The target was the RNA polymerase alpha subunit C-terminal domain-containing protein from Mucilaginibacter.

Target sequence: MKNPEILSVPIHKLPVSRLFKQGSERLGFGTLQEILDETPGKLMKKENFNYVWFGELIDILTAEGLLHLLQPTQGNSRV

Starting nanobody, numbered sequentially along the chain: QVQLVESGGGLVQAGGSLRLSCAASGRTSHINDMGWFRQAPGKEREIVGAIHTFIESTYYADSVRGRVTISRDYAQNTVYLQMNSLKPEDTAVYYCAARLVFSDEISLDPDDYDYWGQGTQVTVSS

This is the structural model for those sequences.
Amino acid sequence: MKNPEILSVPIHKLPVSRLFKQGSERLGFGTLQEILDETPGKLMKKENFNYVWFGELIDILTAEGLLHLLQPTQGNSRV
Amino acid sequence: QVQLVESGGGLVQAGGSLRLSCAASGRTSHINDMGWFRQAPGKEREIVGAIHTFIESTYYADSVRGRVTISRDYAQNTVYLQMNSLKPEDTAVYYCAARLVFSDEISLDPDDYDYWGQGTQVTVSS
């Protein structure tokens, strides 16, 4: 499933914490897809980044079966 | 809590190859990096190499440079250590370890790793 509908739902409409909504707004993200369009390395260097927000992102994606979208393909990528 | 189980150890002749596996289970989603360590008799545990979960980043110790490769299978929550051109000095118990503290860097310090496997023996005969 490449682009599940949850990724395009505005974050402020998702059943996620107030802190996640606020943190996403401070980082400039309106949807989960916008977050996933960044590499984790770039994400971790953003001025308003924090690891509590990142931990909740991981939990949200894990619950939706989407954690692989935050992971590199290295080590598993054989064509 | 995370459980780690190593496999693939054994006896091999010098110049040979082995592939070690580390299967992770439990709360694996919060693992920041996975490391391979080894301990020879009478020596301290030392890092062999490590791989970051979220960033394309790996580390290899100088003692194994060019002879080992770490890879992973995210679907199976398994990390591999491919060892080639094995030498008698590679003889050790090899441990898989996981660090759950988030960072943009891999840790080289065994004290930073929160969960450890039971170890698998690698013996390289001359």

All structures, and all verdicts on whether binding rose, fell or held, were computed rather than measured.

The first step, aspartate in place of the binder's Glu56 and valine in place of its Phe102, was predicted to be harmful. In CDR2, Asp56 still lay against target Pro72. In CDR3, Phe102 had packed against the target's helical Tyr51, Phe54 and Ile58, whereas valine reached only Tyr51. Although binder His30 gained contact with Ile58, valine was probably too short for this hydrophobic patch.

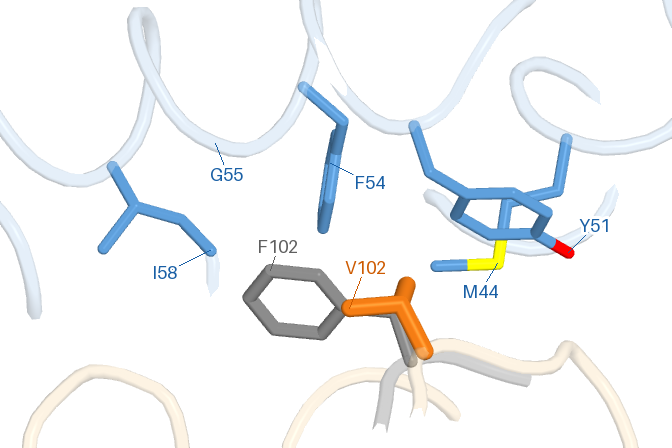
Valine (orange) in place of binder Phe102 (gray), with target Tyr51, Phe54 and Ile58 (blue). These views use one predicted model apiece and draw its polar contacts as dashes; only those that persist from model to model count as bonds in the text.

Glutamine in place of Phe102, with phenylalanine in place of Asp104, was predicted to diminish binding. Polar Gln102 likewise kept only target Tyr51, while binder His30 picked up Ile58. Phe104 retained the aspartate's packing on target Met44 and added a backbone hydrogen bond to Tyr51, which apparently did not make up for the lost hydrophobic contact.

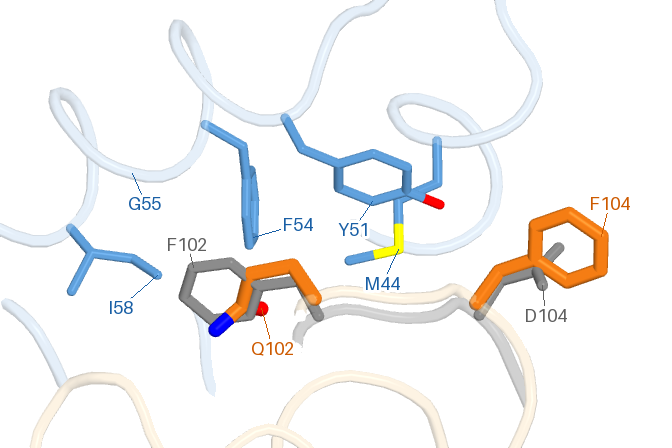
Glutamine in place of Phe102 and phenylalanine in place of Asp104, with target Met44, Tyr51 and Ile58.

Glutamate in place of Thr53 and isoleucine in place of Glu56 were together predicted to be harmless. Thr53 had only grazed Gln71 and Pro72 in a target loop; glutamate hydrogen-bonded to Gln71, and Ile56 stayed against Pro72. Binder Phe54 also reached Gln71, and the Asp104 backbone bonded to target Tyr51. These additions brought no clear advantage, and the starting design was retained.

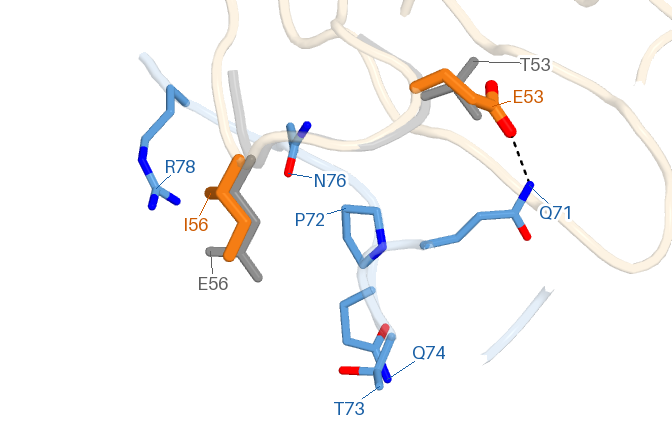
Glutamate in place of Thr53 and isoleucine in place of Glu56, with target Gln71 and Pro72.

A predicted drop in binding followed histidine in place of Thr53 and phenylalanine in place of Glu56. His53 also hydrogen-bonded to target Gln71, but Phe56 merely brushed Pro72 and Gln74, suggesting that this loop offered an aromatic ring little to settle against.

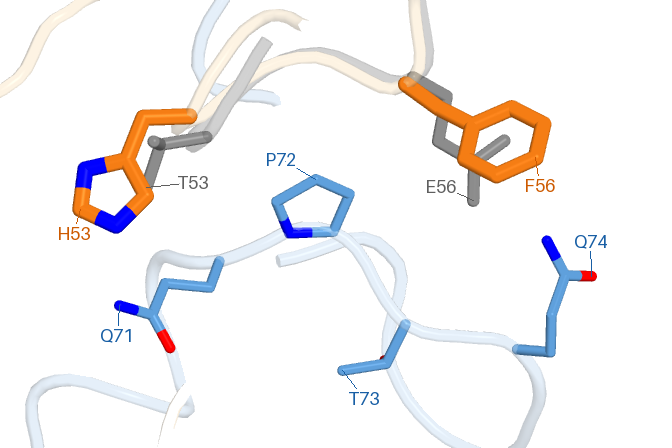
Histidine in place of Thr53 and phenylalanine in place of Glu56, with target Gln71, Pro72 and Gln74.

Tyrosine in place of Thr53, combined with threonine in place of Glu56, was predicted to be harmful. Despite its size, Tyr53 only skimmed target Gln71 and Pro72. Thr56 loosened against Pro72, and the binder's framework Tyr74 lost its packing there, a possible source of the cost.

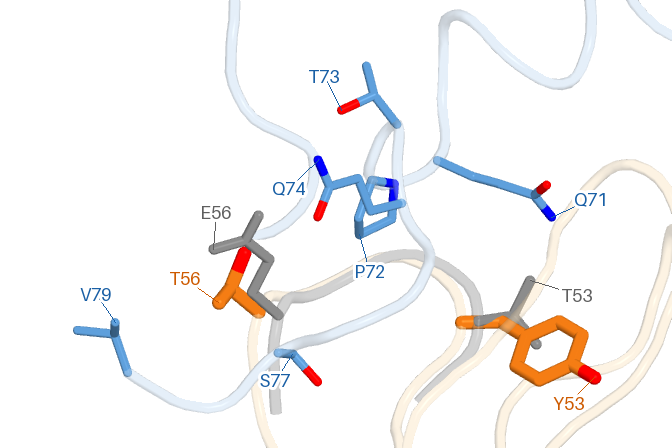
Tyrosine in place of Thr53 and threonine in place of Glu56, with target Gln71 and Pro72.

Serine in place of Thr53 and phenylalanine in place of Ile55 were predicted to diminish binding sharply. The variant could not be placed reliably on the target. Ile55 had rested on target Gly41, where the lack of a side chain allows a close approach to the helix, and a rigid ring may not have fitted.

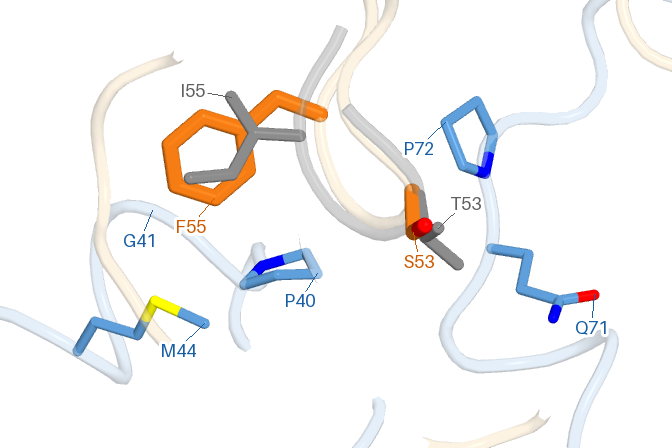
Serine in place of Thr53 and phenylalanine in place of Ile55, with target Gly41, Gln71 and Pro72.

Isoleucine in place of binder Phe54, with tyrosine in place of Glu56, was predicted to be very harmful. No dependable binding arrangement emerged. The original ring had nestled among the target's Pro40, Phe54, Ile58 and Leu70, a hydrophobic hollow that a smaller, branched residue might fill poorly, though Tyr56 could also have contributed.

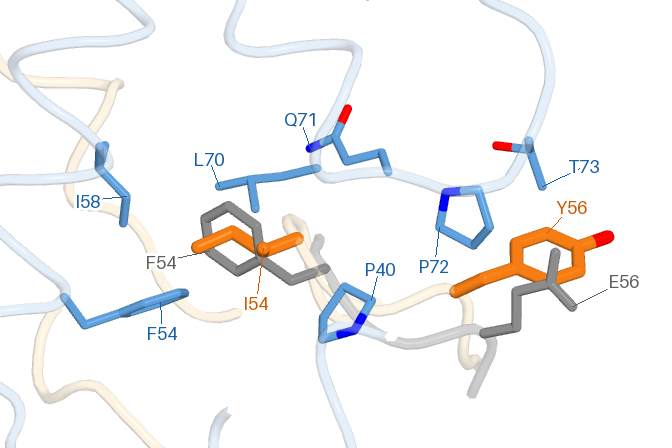
Isoleucine in place of Phe54 and tyrosine in place of Glu56, with target Pro40, Phe54, Ile58, Leu70 and Pro72.

Predicted binding fell steeply with valine in place of Phe102 and tryptophan in place of Asp104. The complex was too uncertain for contacts to be assigned. Shortening the residue on target Tyr51, Phe54 and Ile58 while adding bulk beside Met44 may have spoiled the fit of CDR3.

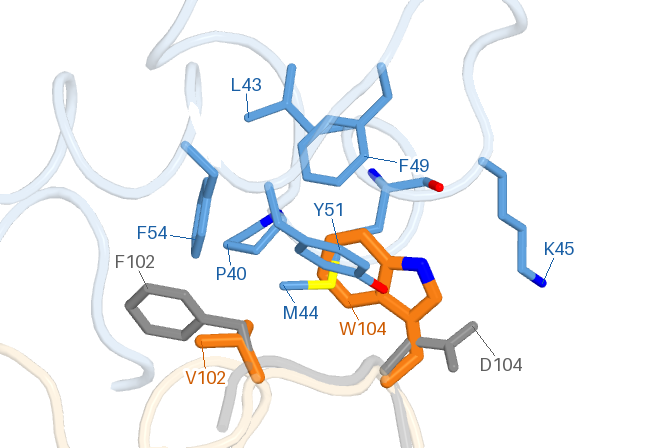
Valine in place of Phe102 and tryptophan in place of Asp104, overlaid on the earlier pose, with target Met44, Tyr51 and Phe54.

Serine in place of Thr53 and proline in place of Glu56 were predicted to boost binding. Ser53 grazed target Gln71 and Pro72 as threonine had, and Pro56 touched Pro72 more lightly than glutamate, so the contacts did not explain the gain. Proline may have stiffened CDR2 in a suitable shape, but its effect was not isolated. Both substitutions entered the best design so far.

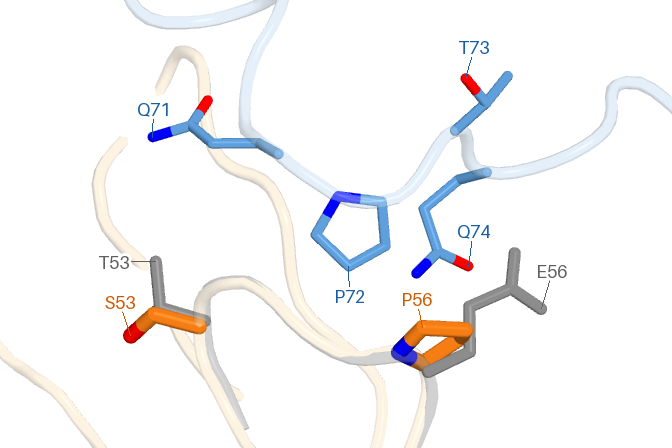
Serine in place of Thr53 and proline in place of Glu56, with target Gln71 and Pro72.

Asparagine in place of Ser53, with methionine in place of Ile55, was predicted to be strongly harmful. Asn53 still skimmed target Gln71 and Pro72, and Met55 still lay on Gly41. The contacts left the loss unexplained, although the longer, flexible methionine may have sat less snugly.

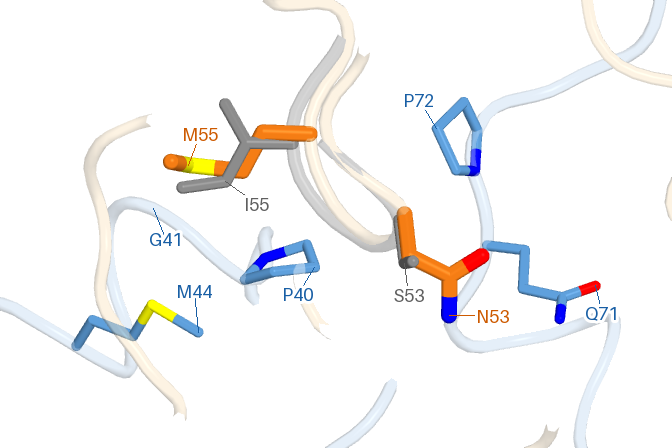
Asparagine in place of Ser53 and methionine in place of Ile55, with target Gly41, Gln71 and Pro72.

Lysine in place of Arg27 and isoleucine in place of Ser103 were predicted to diminish binding. Neither residue at CDR1 position 27 touched the target consistently. Ser103 had brushed target Met44 and Tyr51, and isoleucine brushed only Met44, so its hydrophobic bulk bought no packing.

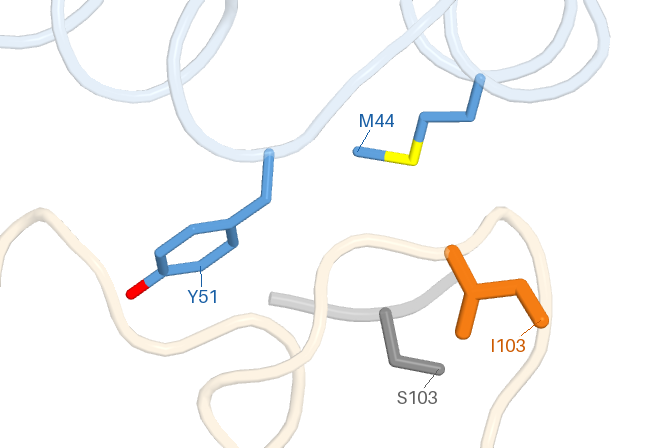
Isoleucine in place of Ser103, with target Met44 and Tyr51.

The step with valine in place of Ile55 and histidine in place of Ser103 was also predicted to be harmful. His103 remained marginal to target Met44 and Tyr51. Valine, one carbon shorter than isoleucine, traded packing on target Gly41 for glancing contact with Gly41 and Pro72, plausibly loosening a close fit.

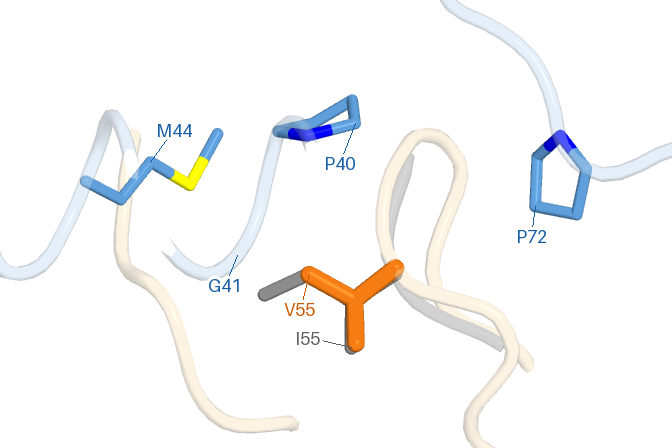
Valine in place of Ile55, with target Gly41 and Pro72.

Serine in place of Leu100 and leucine in place of Phe102 were predicted to be helpful. Position 100 made no lasting target contact before or after. Leu102 gave up target Phe54 but held Tyr51 and, unlike valine or glutamine, Ile58, which binder His30 now also met. Leucine seemed long and nonpolar enough to span the patch, though Ser100 may have helped by altering the loop. Both were carried into the best design so far.

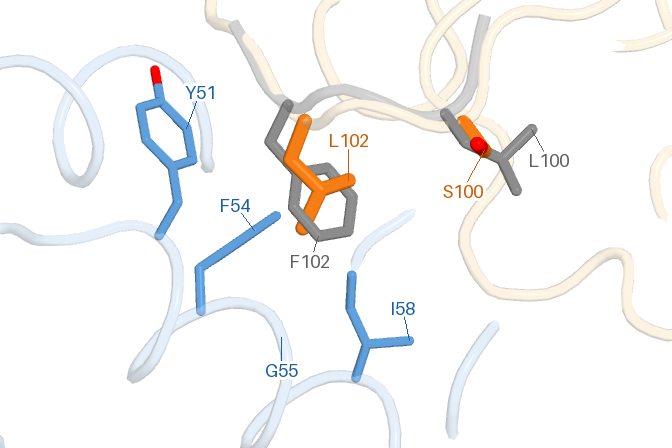
Serine in place of Leu100 and leucine in place of Phe102, with target Tyr51, Phe54 and Ile58.

A large loss of binding was predicted for lysine in place of Ser29 with methionine in place of binder Phe54. No trustworthy complex was obtained. Ser29, in CDR1, had bordered target Ile58, Thr62 and Leu67, a largely nonpolar surface ill suited to a charge, and methionine lacked the flat ring that had occupied the hollow.

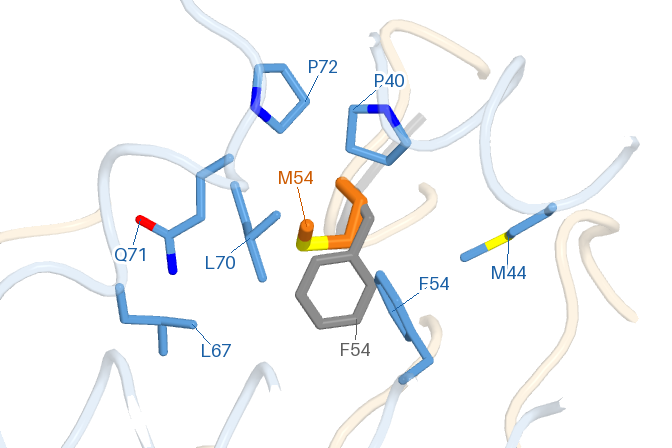
Methionine in place of binder Phe54, overlaid on the earlier pose, with target Pro40, Phe54 and Leu70.

Threonine in place of Ser29 and tyrosine in place of Pro56 were predicted to diminish binding. Thr29 packed against target Thr62 and Leu67, and binder Ile55 reached Met44. However, proline had by now settled on target Pro72, whereas tyrosine only grazed Pro72 and Thr73. Losing that packing, or proline's rigidity, may have outweighed the gains.

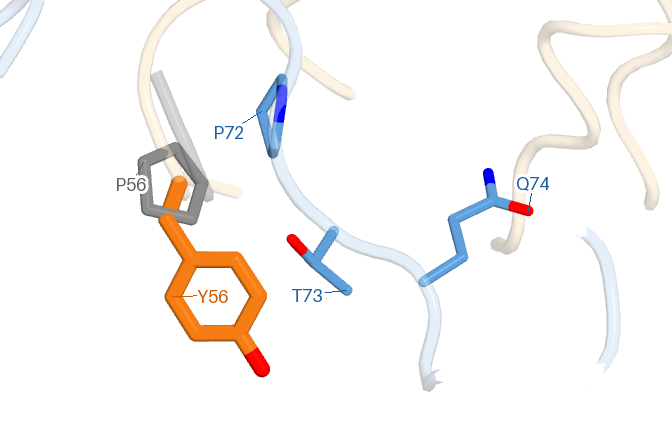
Tyrosine in place of Pro56, with target Pro72 and Thr73.

Glycine in place of Ser53, with asparagine in place of Asp104, was predicted to be very harmful. In the best design so far, Asp104 formed a salt bridge with target Lys45. Neutral asparagine lost it while keeping the Met44 packing and the backbone bond to Tyr51. Gly53 lost serine's light touch on target Leu70, and the binder shifted on the target. Both the missing charge and a more flexible CDR2 could have mattered.

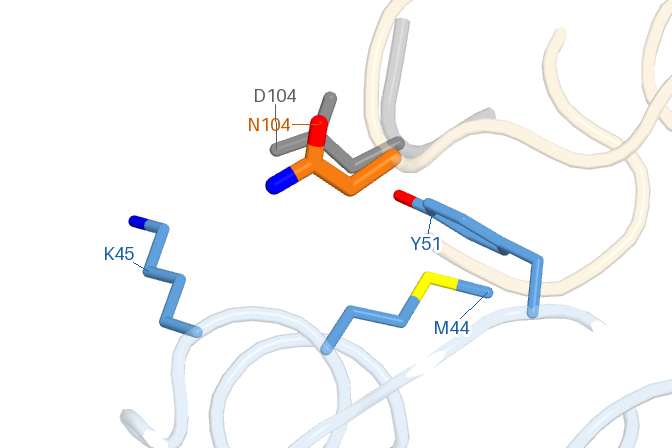
Asparagine in place of Asp104, with target Met44, Lys45 and Tyr51.

Binding was predicted to diminish greatly with methionine in place of binder Phe54 and valine in place of Leu102. The binder found no convincing position. These substitutions altered both residues that flanked target Ile58, probably weakening the hydrophobic center of the interface from two sides.

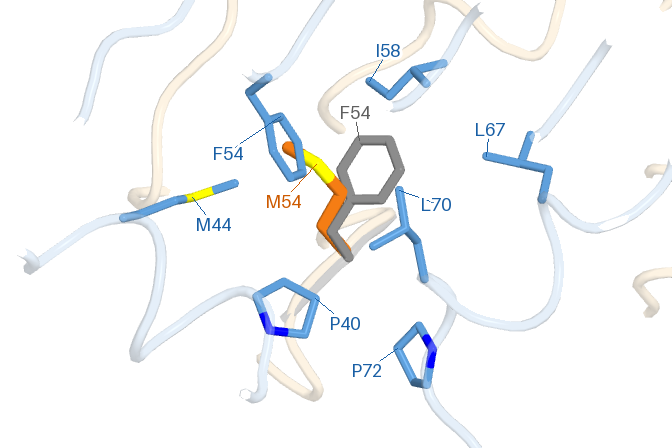
Methionine in place of binder Phe54, overlaid on the earlier pose, with target Pro40, Phe54, Ile58 and Leu70.

Glutamate in place of Arg27 and arginine in place of Leu102 were predicted to be severely harmful. The modelled complex was again unreliable. Arg27 formed a salt bridge with target Asp59 in the best design so far, so glutamate would likely be repelled, while Arg102 would bring a charge onto the patch at target Tyr51 and Ile58.

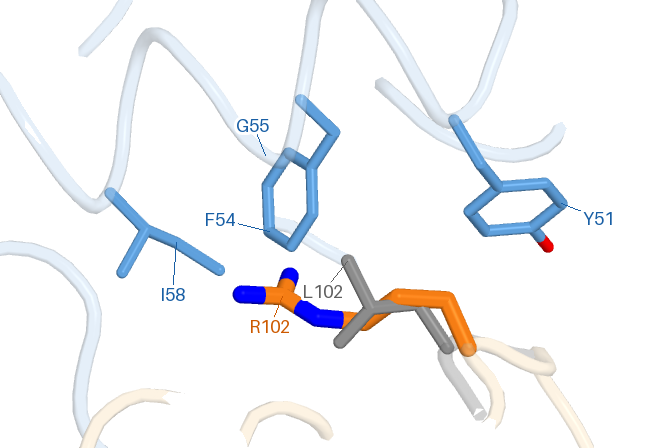
Arginine in place of Leu102, overlaid on the earlier pose, with target Tyr51, Phe54 and Ile58.

The best design overall carried serine in place of Thr53, proline in place of Glu56, serine in place of Leu100 and leucine in place of Phe102. It was predicted to bind far better than the starting nanobody, with moderate confidence in the modelled interface.

Final sequence: QVQLVESGGGLVQAGGSLRLSCAASGRTSHINDMGWFRQAPGKEREIVGAIHSFIPSTYYADSVRGRVTISRDYAQNTVYLQMNSLKPEDTAVYYCAARSVLSDEISLDPDDYDYWGQGTQVTVSS

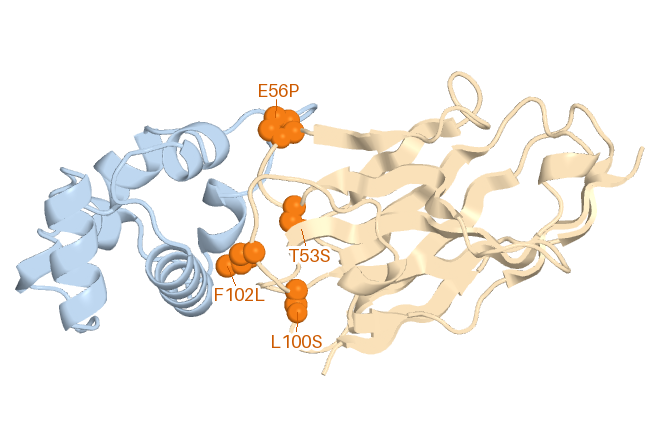
The final complex, with the target pale blue, the binder pale orange and the substituted side chains as orange spheres.

Although substitutions were only tested in pairs, the predictions favored a hydrophobic center on the binder: phenylalanine at 54 among target Pro40, Phe54, Ile58 and Leu70, isoleucine at 55 on Gly41, and leucine at 102 across Tyr51 and Ile58. Around it, they favored binder Arg27 and His30 facing target Asp59, an acidic residue at 104 beside Met44 and Lys45, and Pro56 and Tyr74 against the loop at Pro72, with serine at 53 and 100. They disfavored replacing binder Phe54 or Ile55, short or polar residues at 102, aromatic rings at 56, extra bulk at 103, and removing the charges at 27 and 104.